The binder covers an edge strand of the target, together with part of a neighboring helix. That surface mixes exposed backbone, greasy and aromatic side chains, and several positive charges. The target is a type II toxin-antitoxin system toxin of the RelE/ParE family, from Desulfovibrionaceae, and the binder is a 77-residue minibinder. All structures and all verdicts on binding here were computed, not measured.

Target sequence: MKILYWVGDAKENLREFRGTVQDEAGTTLRKIQYGQTPVSACPLNNLAKGVTGVYELKIDHDKETYRVVYVAKLAKGVYVLHAFLKKSKSGIGIPPKDKDIILRRYKMARQHDGA
Starting binder: NRLLELLAGQGRPESRKEIRAIIRERFGEENAERFERGDRIWIWVEYDLETNELKLTLEAKDANRIRKLGEAVFKLQ

Here is the predicted structure of the unmutated complex.
């Protein structure tokens, strides 16, 4: 059983989502704390040089897709870096603003973990 | 923080005695006994790096239903 760490305002961002999205995210994060890789989790392999082990959960609600970004291979536990809504008409990939947040908080998570 | 280190090690024999004591104090003796038996009961741990709030959630599975037994929140330094 891994500890779940919230980085920056990631928890507040998730708590602003619809209740059903919050419930699905919470249930899925529990599975990740137990050491599973849920089917809804996709690796984010091309964020930046040297950034590995970052995943995103995709949670669909109506015509909207919510994303929860985490890293789970750190020694102290699972770190939730960011949560955001991605509109279905958005381009491919993570919007630059959200990518910048993820990269900054990845560094914060590694610093906290000591990796 | 000693509490975070203890909770991170909850699978270790030496940690389980102290974790059981926390469960007894915050969630009652019946829940602590169930935790010691390993009878489909879990203590979930969250820590907010911004607010320094630690949250413990105790859950159990009865038949095919997961039920929240309680929560405890601690403010750490």
């Amino acid at each position: 059983m891994k500890i779940l760490y919230w980085v920056g305002d990631a928890k507040e961002n998730l708590r602003e989502f619809r209740g059903t999205v919050q419930d699905e995210a919470g249930t899925t994060l529990r599975k990740i704390q137990y050491g599973q890789t849920p089917v809804s989790a996709c690796p984010l392999n091309n964020l930046a040089k040297g950034v590995t082990g970052v995943y995103e959960l995709k949670i669909d609600h109506d015509k909207e897709t919510y994303r929860v970004v985490y890293v789970a291979k750190l020694a102290k536990g699972v770190y939730v870096l960011h949560a955001f809504l991605k509109k279905s008409k958005s381009g491919i990939g993570i919007p630059p603003k959200d990518k910048d947040i993820i990269l900054r908080r990845y560094k914060m998570a590694r610093q906290h973990d000591g990796a | 923080n000693r509490l975070l280190e203890l909770l991170a090690g909850q699978g270790r024999p030496e940690s389980r005695k102290e974790i059981r004591a926390i469960i007894r104090e915050r969630f009652g003796e019946e829940n602590a006994e169930r935790f010691e038996r390993g009878d489909r009961i879990w203590i979930w741990v969250e820590y907010d790096l911004e607010t320094n709030e630690l949250k413990l959630t105790l859950e159990a599975k009865d038949a095919n239903r997961i039920r929240k037994l309680g929560e405890a929140v601690f403010k750490l330094q």

In the starting model, the binder's first strand (residues 42 to 48) ran along the target's strand at Leu4 to Val7, with backbone hydrogen bonds from binder Val45, Tyr47 and Leu49. Binder Trp42 and Trp44 sat at one end, near target Met1, Arg30 and Tyr34. Leu49 sat at the other, among target Tyr5, Tyr79 and His112. Binder Glu46 paired with target Lys11, and Glu59 with target Arg30.

The first mutant carried p.Asp48Glu, at the end of the binder's first strand. Asp48 packed against target Trp6 and lay uncomfortably close to the acidic Glu12. The calculation called the swap neutral, so the best design so far stayed as it was. Glu48 kept Trp6 and also reached Lys11, while Leu49 lost its packing on Tyr5 and Tyr79. Similar charge at both lengths probably explains the small effect.

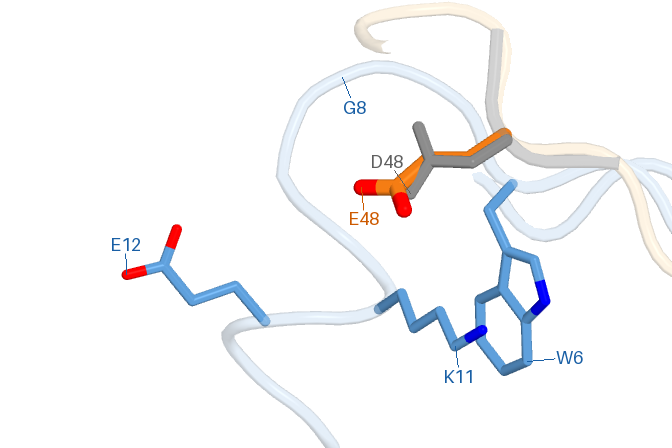
The p.Asp48Glu swap near target Trp6, Gly8, Lys11 and Glu12, with the old side chain gray, the new one orange and target residues blue. In every panel, a dashed line is a polar contact in that particular model; the discussion ignores those that don't recur across predictions.

Next came p.Tyr47Phe, in the middle of the same strand. Tyr47 packed on target Tyr5, and its backbone hydrogen-bonded with the backbone of Leu4 and Trp6. The swap was predicted to be tolerated, with no real change in rank, and it was not carried forward. Phe47 kept all of those contacts, which suggests that the ring and backbone matter here more than the hydroxyl.

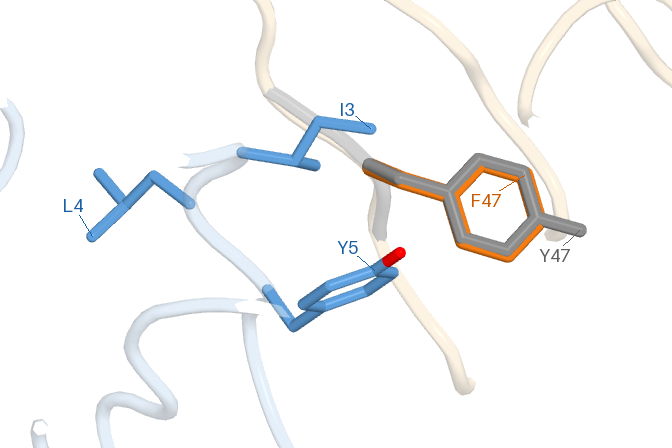
The p.Tyr47Phe swap beside target Ile3, Leu4 and Tyr5.

The third mutant combined p.Glu46Tyr with p.Thr57Glu. Glu46 packed on target Leu4, hydrogen-bonded to Trp6 and formed a salt bridge with Lys11; Thr57, on the second strand, only grazed Arg30. The pair was strongly disfavored by the calculation, and the best design so far was kept. The modelled complex was too uncertain to read new contacts. Losing the negative charge opposite Lys11 may have hurt, but this double mutant cannot say which swap was to blame.

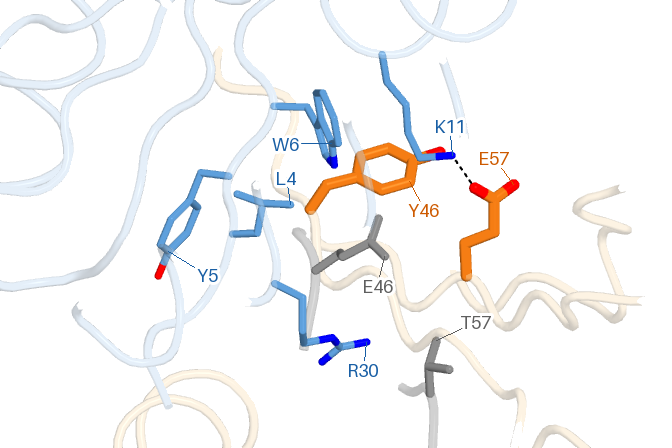
The p.Glu46Tyr and p.Thr57Glu swaps, with target Leu4, Tyr5, Trp6, Lys11 and Arg30.

p.Glu46Tyr was then tried alone, replacing the same contacts with Leu4, Trp6 and Lys11. The predicted effect was again strongly negative, and the swap was dropped. No reliable pose emerged, but this mutant shows that Tyr46 is damaging by itself in the prediction. A bulky neutral ring cannot replace a carboxylate beside a lysine, which is the likely reason.

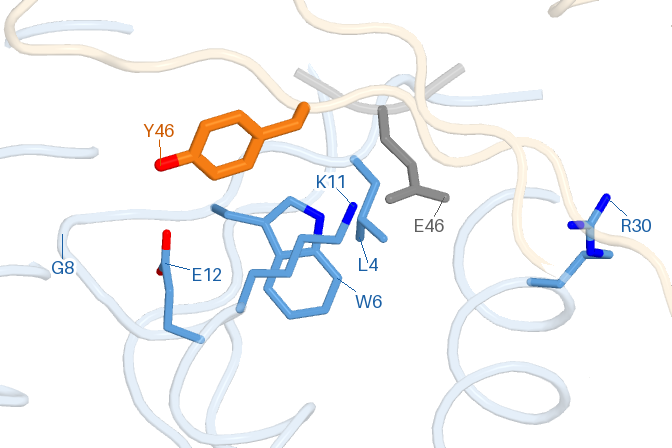
The p.Glu46Tyr swap alone, with target Leu4, Trp6, Gly8, Lys11, Glu12 and Arg30.

Another double mutant joined p.Ala8Pro, on the binder's first helix, to p.Glu46Asn. Ala8 packed on target Ile3, and Glu46 made the contacts already described. Together they were predicted to be highly damaging, and neither was kept. The interface could not be modelled with confidence. Asn46 is polar but uncharged, so a lost salt bridge is a plausible part of the cause; proline's share remains unknown.

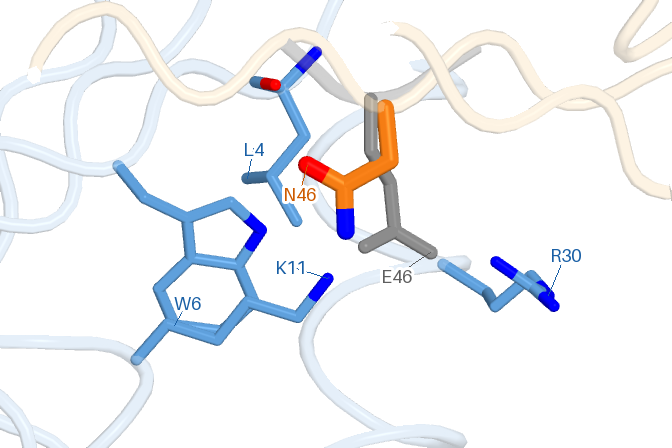
The p.Glu46Asn swap laid onto the earlier design's pose, with target Leu4, Trp6, Lys11 and Arg30.

p.Glu46His came with p.Leu49Met. Leu49 packed on target Tyr5, Tyr79 and His112, and its backbone hydrogen-bonded with that of Trp6. The calculation disfavored this mutant plainly, though less severely than the previous one, and the best design so far stood. His46 kept Leu4 and Trp6 but lost Lys11, which Asp48 now paired with instead. Met49 held the old contacts and added Trp6 and Val7. The missing Glu46 charge is the likelier problem, though the two swaps were not separated.

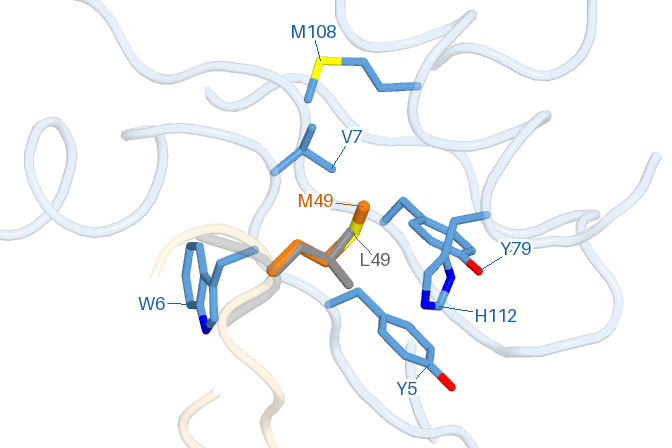
The p.Leu49Met swap among target Tyr5, Trp6, Val7, Tyr79, Met108 and His112.

p.Leu49Ala and p.Glu59Arg were tried together, the first cutting back the side chain that packed on Tyr5, Tyr79 and His112, the second reversing the charge that paired with target Arg30. The predicted effect was strongly negative, and nothing was carried forward. No dependable contacts could be read. Lost greasy bulk and an arginine facing an arginine could both contribute.

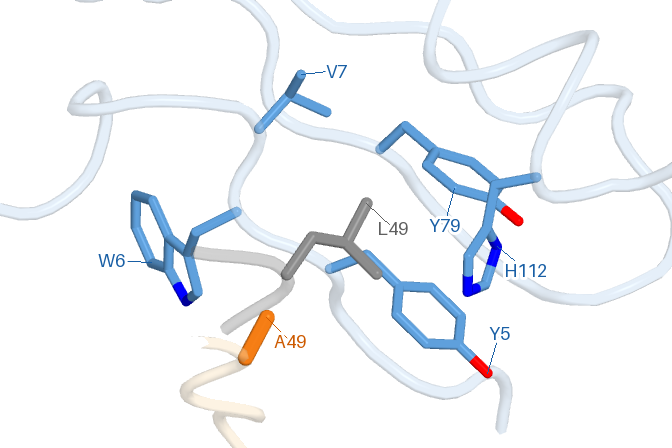
The p.Leu49Ala swap, with target Tyr5, Trp6, Val7, Tyr79 and His112.

p.Glu46Met, a single swap, put a flexible greasy side chain where Glu46 had met Leu4, Trp6 and Lys11. It was predicted to be severely damaging, so Glu46 stayed. Met46 packed on Leu4 and Trp6 but lost the hydrogen bond and salt bridge, even though Asp48 picked up Lys11. Packing alone apparently did not make up for the lost polar contacts.

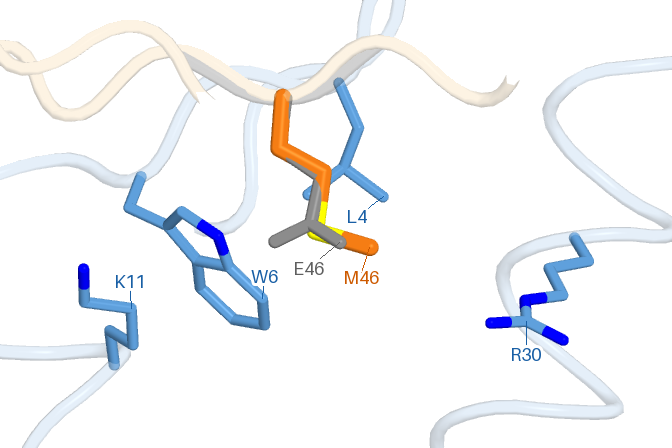
The p.Glu46Met swap, with target Leu4, Trp6, Lys11 and Arg30.

On the second strand, p.Thr57Asp was paired with p.Glu59Lys. Thr57 had only a marginal contact with target Arg30, while Glu59 formed a salt bridge with it. The calculation strongly disfavored the mutant, and both residues reverted. The pose was too uncertain to interpret. Lysine would be expected to repel Arg30, but the separate effect of Asp57 is unknown.

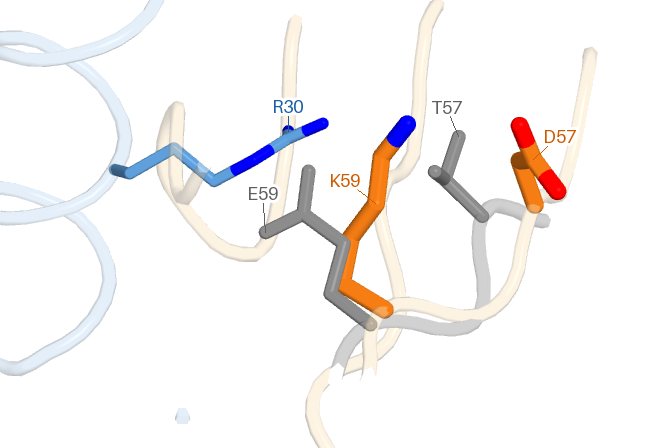
The p.Glu59Lys and p.Thr57Asp swaps laid onto the earlier design's pose, with target Arg30.

p.Trp44Phe was combined with p.Lys55Val. Trp44 packed on target Met1, Arg30, Gln33 and Tyr34; Lys55 had no steady contact with the target. The pair was favored by the calculation and became the best design so far. Phe44 kept Arg30 and Tyr34, while neighboring Ile43 and Val45 took up packing on Met1 in place of Trp42. A smaller ring may have let the neighbors settle better, but the credit cannot be divided between the two swaps.

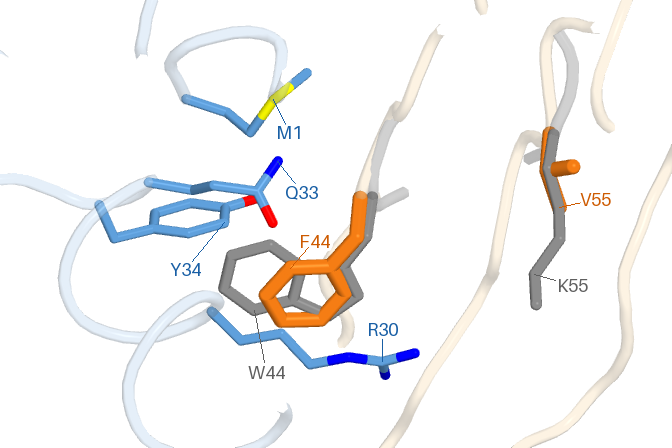
The p.Trp44Phe and p.Lys55Val swaps, with target Met1, Arg30, Gln33 and Tyr34.

Building on that design, p.Glu14Leu was joined by p.Ile43Leu. Glu14, on the binder's second helix, had no steady target contact; Ile43 packed on Met1, and its backbone hydrogen-bonded to Tyr34. The mutant ranked about level and was not adopted. Leu14 gained packing and a backbone hydrogen bond at Met1, and Leu43 kept its predecessor's contacts. Why the extra contacts brought no predicted gain is not clear from the model.

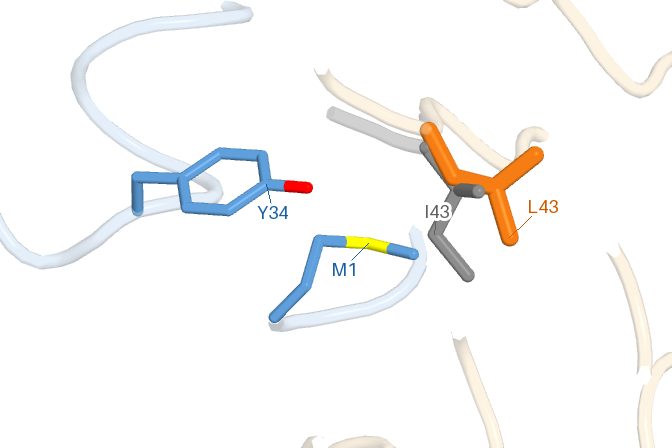
The p.Ile43Leu swap, with target Met1 and Tyr34.

p.Leu7Ile, on the first helix, was then tested with p.Leu49Ala. Leu7 only brushed target Met1 and Ile3, whereas Leu49 now packed on Tyr5, Val7, Tyr79 and His112. Together they were predicted to be very damaging, and the best design so far remained. Ile7 packed on Met1, but Ala49 had no steady contact, and Tyr47 lost its backbone bond with Trp6. The small alanine probably left the greasy site unfilled.

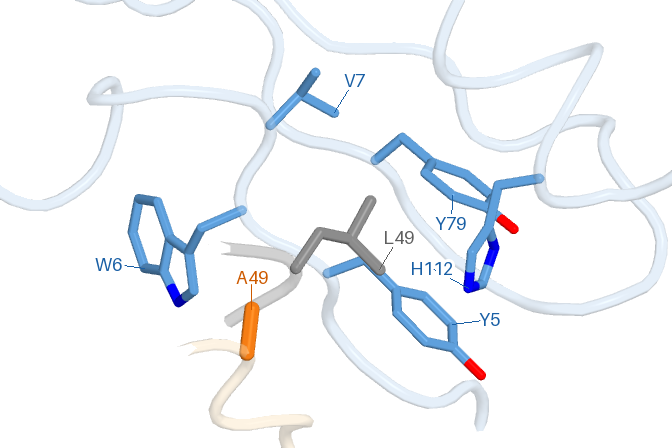
The p.Leu49Ala swap from the mutant that also carries p.Leu7Ile, with target Tyr5, Trp6, Val7, Tyr79 and His112.

p.Leu49Ala by itself removed the same packing on Tyr5, Val7, Tyr79 and His112. The predicted effect was strongly negative here too, so Leu49 was retained. Ala49 again made no steady contact, and Asp48 lost its packing on Trp6. With no second swap to share the blame, the loss of side-chain bulk is the natural explanation.

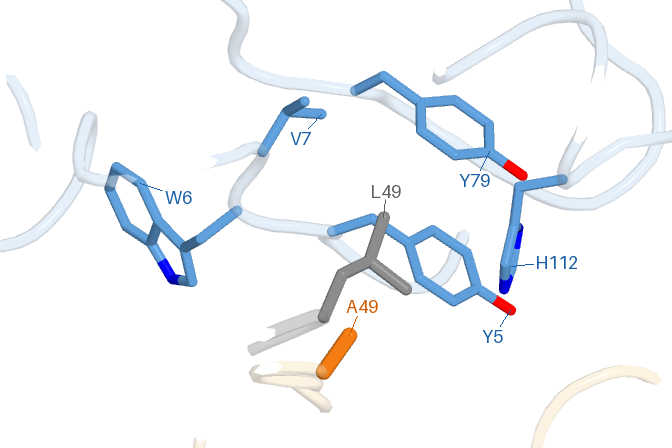
The p.Leu49Ala swap alone, with target Tyr5, Trp6, Val7, Tyr79 and His112.

p.Gly11Asp fell in a binder loop where Gly11 had no steady contact with the target. The swap was predicted to be tolerated, without a meaningful gain, and glycine stayed. Asp11 made no steady contact either, which fits the flat result.

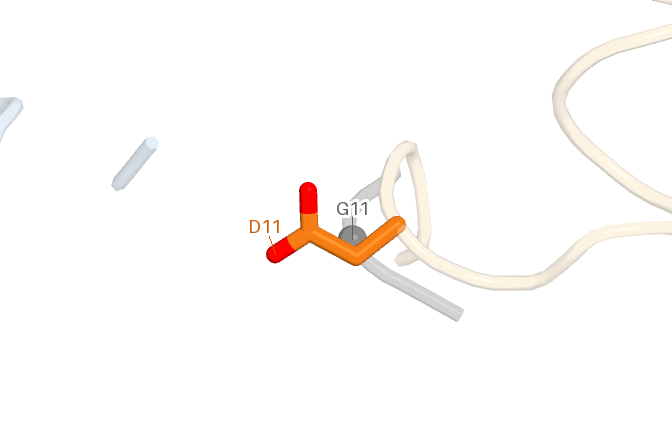
The p.Gly11Asp swap, with no target residue close enough to be drawn.

p.Phe44Ser returned to the first strand, where Phe44 packed on target Arg30 and Tyr34. It was predicted to be advantageous, and this mutant became the best design so far. Ser44 packed on Met1 and Arg30, Trp42 regained Met1, and new salt bridges linked Glu46 to Arg30 and Glu53 to Lys11. Ile43 and Val45 gave up their Met1 contacts. A small polar residue may simply have left more room for the charged pairs.

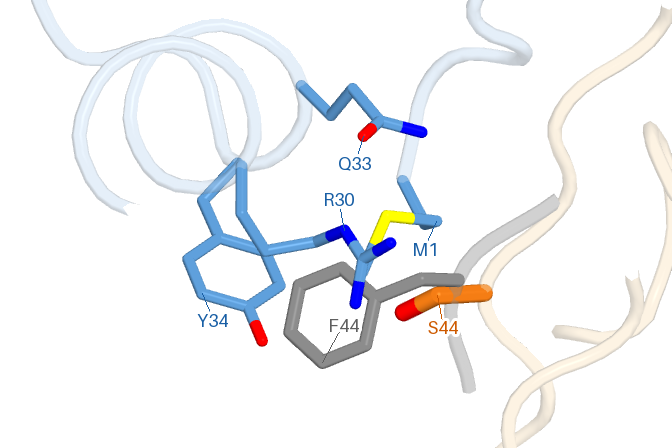
The p.Phe44Ser swap, with target Met1, Arg30, Gln33 and Tyr34.

In the loop after the first strand, p.Leu49Asn was paired with p.Glu50Pro. Leu49 packed on Tyr5, Tyr79 and His112, and Glu50 on Gly8. The calculation strongly disfavored the pair, which was set aside. Pro50 still packed on Gly8, but Asn49 was left with only slight contact with Tyr5, Trp6 and His112. A polar side chain suits that greasy, aromatic site poorly, though proline may also have contributed.

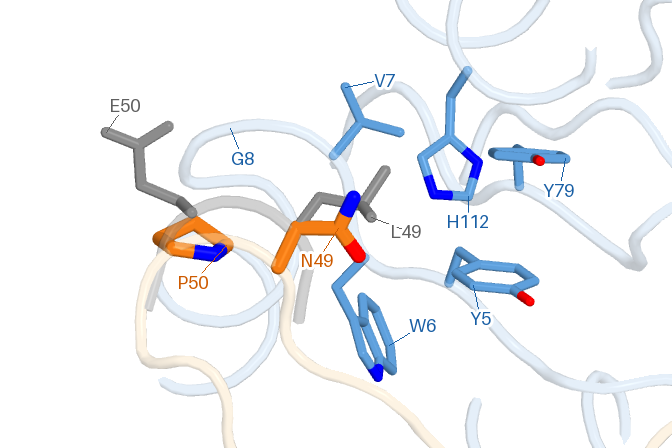
The p.Leu49Asn and p.Glu50Pro swaps, with target Tyr5, Trp6, Val7, Gly8, Tyr79 and His112.

p.Asp48Met came with p.Glu53Gln. Asp48 packed on Trp6, and Glu53, on the second strand, formed a salt bridge with Lys11. The predicted effect was clearly negative, and both acids were kept. Met48 touched Trp6 and Lys11, but Gln53 had no steady contact. Removing two negative charges near Lys11 is a reasonable suspect, without showing which mattered more.

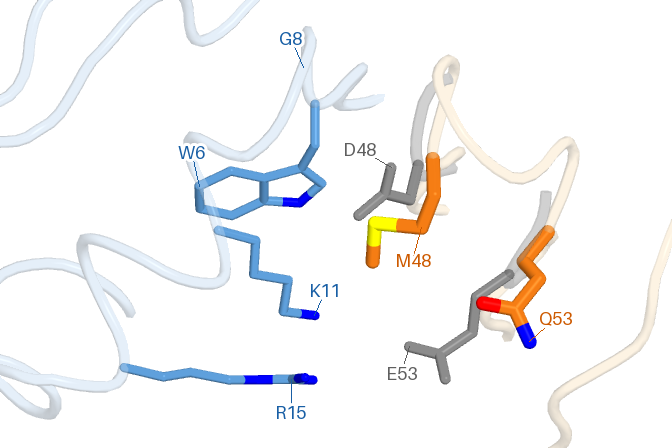
The p.Asp48Met and p.Glu53Gln swaps, with target Trp6, Gly8, Lys11 and Arg15.

Finally, p.Glu46Asp was combined with p.Leu49Ala. Glu46 now paired with both Lys11 and Arg30 while keeping Leu4 and Trp6; Leu49 filled its usual site. The mutant was predicted to be highly damaging and was rejected. Its pose was unreliable. Ala49 had already proved damaging alone in the calculation, so the effect of the shorter acid at 46 remains open.

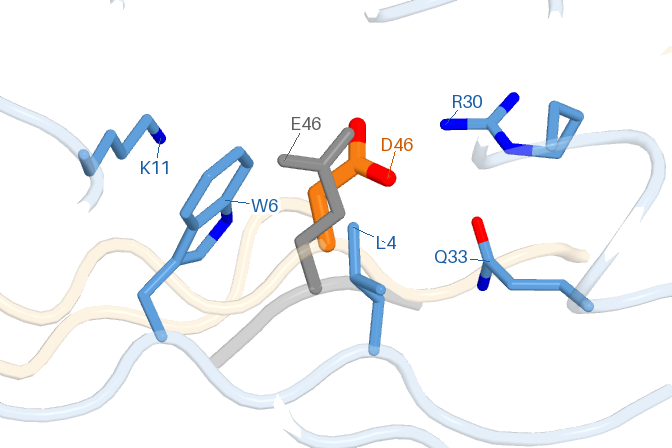
The p.Glu46Asp swap laid onto the earlier design's pose, with target Leu4, Trp6, Lys11, Arg30 and Gln33.

The overall best was therefore the p.Phe44Ser mutant, which differs from the start by p.Trp44Ser and p.Lys55Val and is predicted to bind better than it.

Final binder: NRLLELLAGQGRPESRKEIRAIIRERFGEENAERFERGDRIWISVEYDLETNELVLTLEAKDANRIRKLGEAVFKLQ

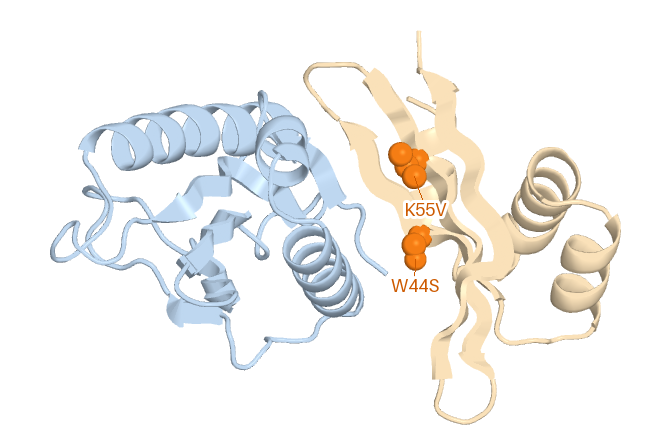
The whole final complex, target pale blue and binder pale orange, with the side chains that differ from the start as orange spheres.

What the predictions favor for this target is a strand laid along Leu4 to Trp6, with an acid and a greasy anchor at set points. Position 46 wants glutamate, facing Lys11 and Arg30: tyrosine and methionine each failed alone, while histidine, asparagine and aspartate were tried only in company. Position 49 wants greasy bulk among Tyr5, Tyr79 and His112. Alanine is the clear thing to avoid; asparagine also looks poor and methionine remains unsettled, since each came with another swap. Position 44 favored serine over phenylalanine, so a large aromatic is not needed there. Position 47 accepts tyrosine or phenylalanine, and 48 accepts either acid. Glutamates at 53 and 59 suit Lys11 and Arg30, and neutralizing the first or reversing the second is best avoided, although those swaps were never tested alone.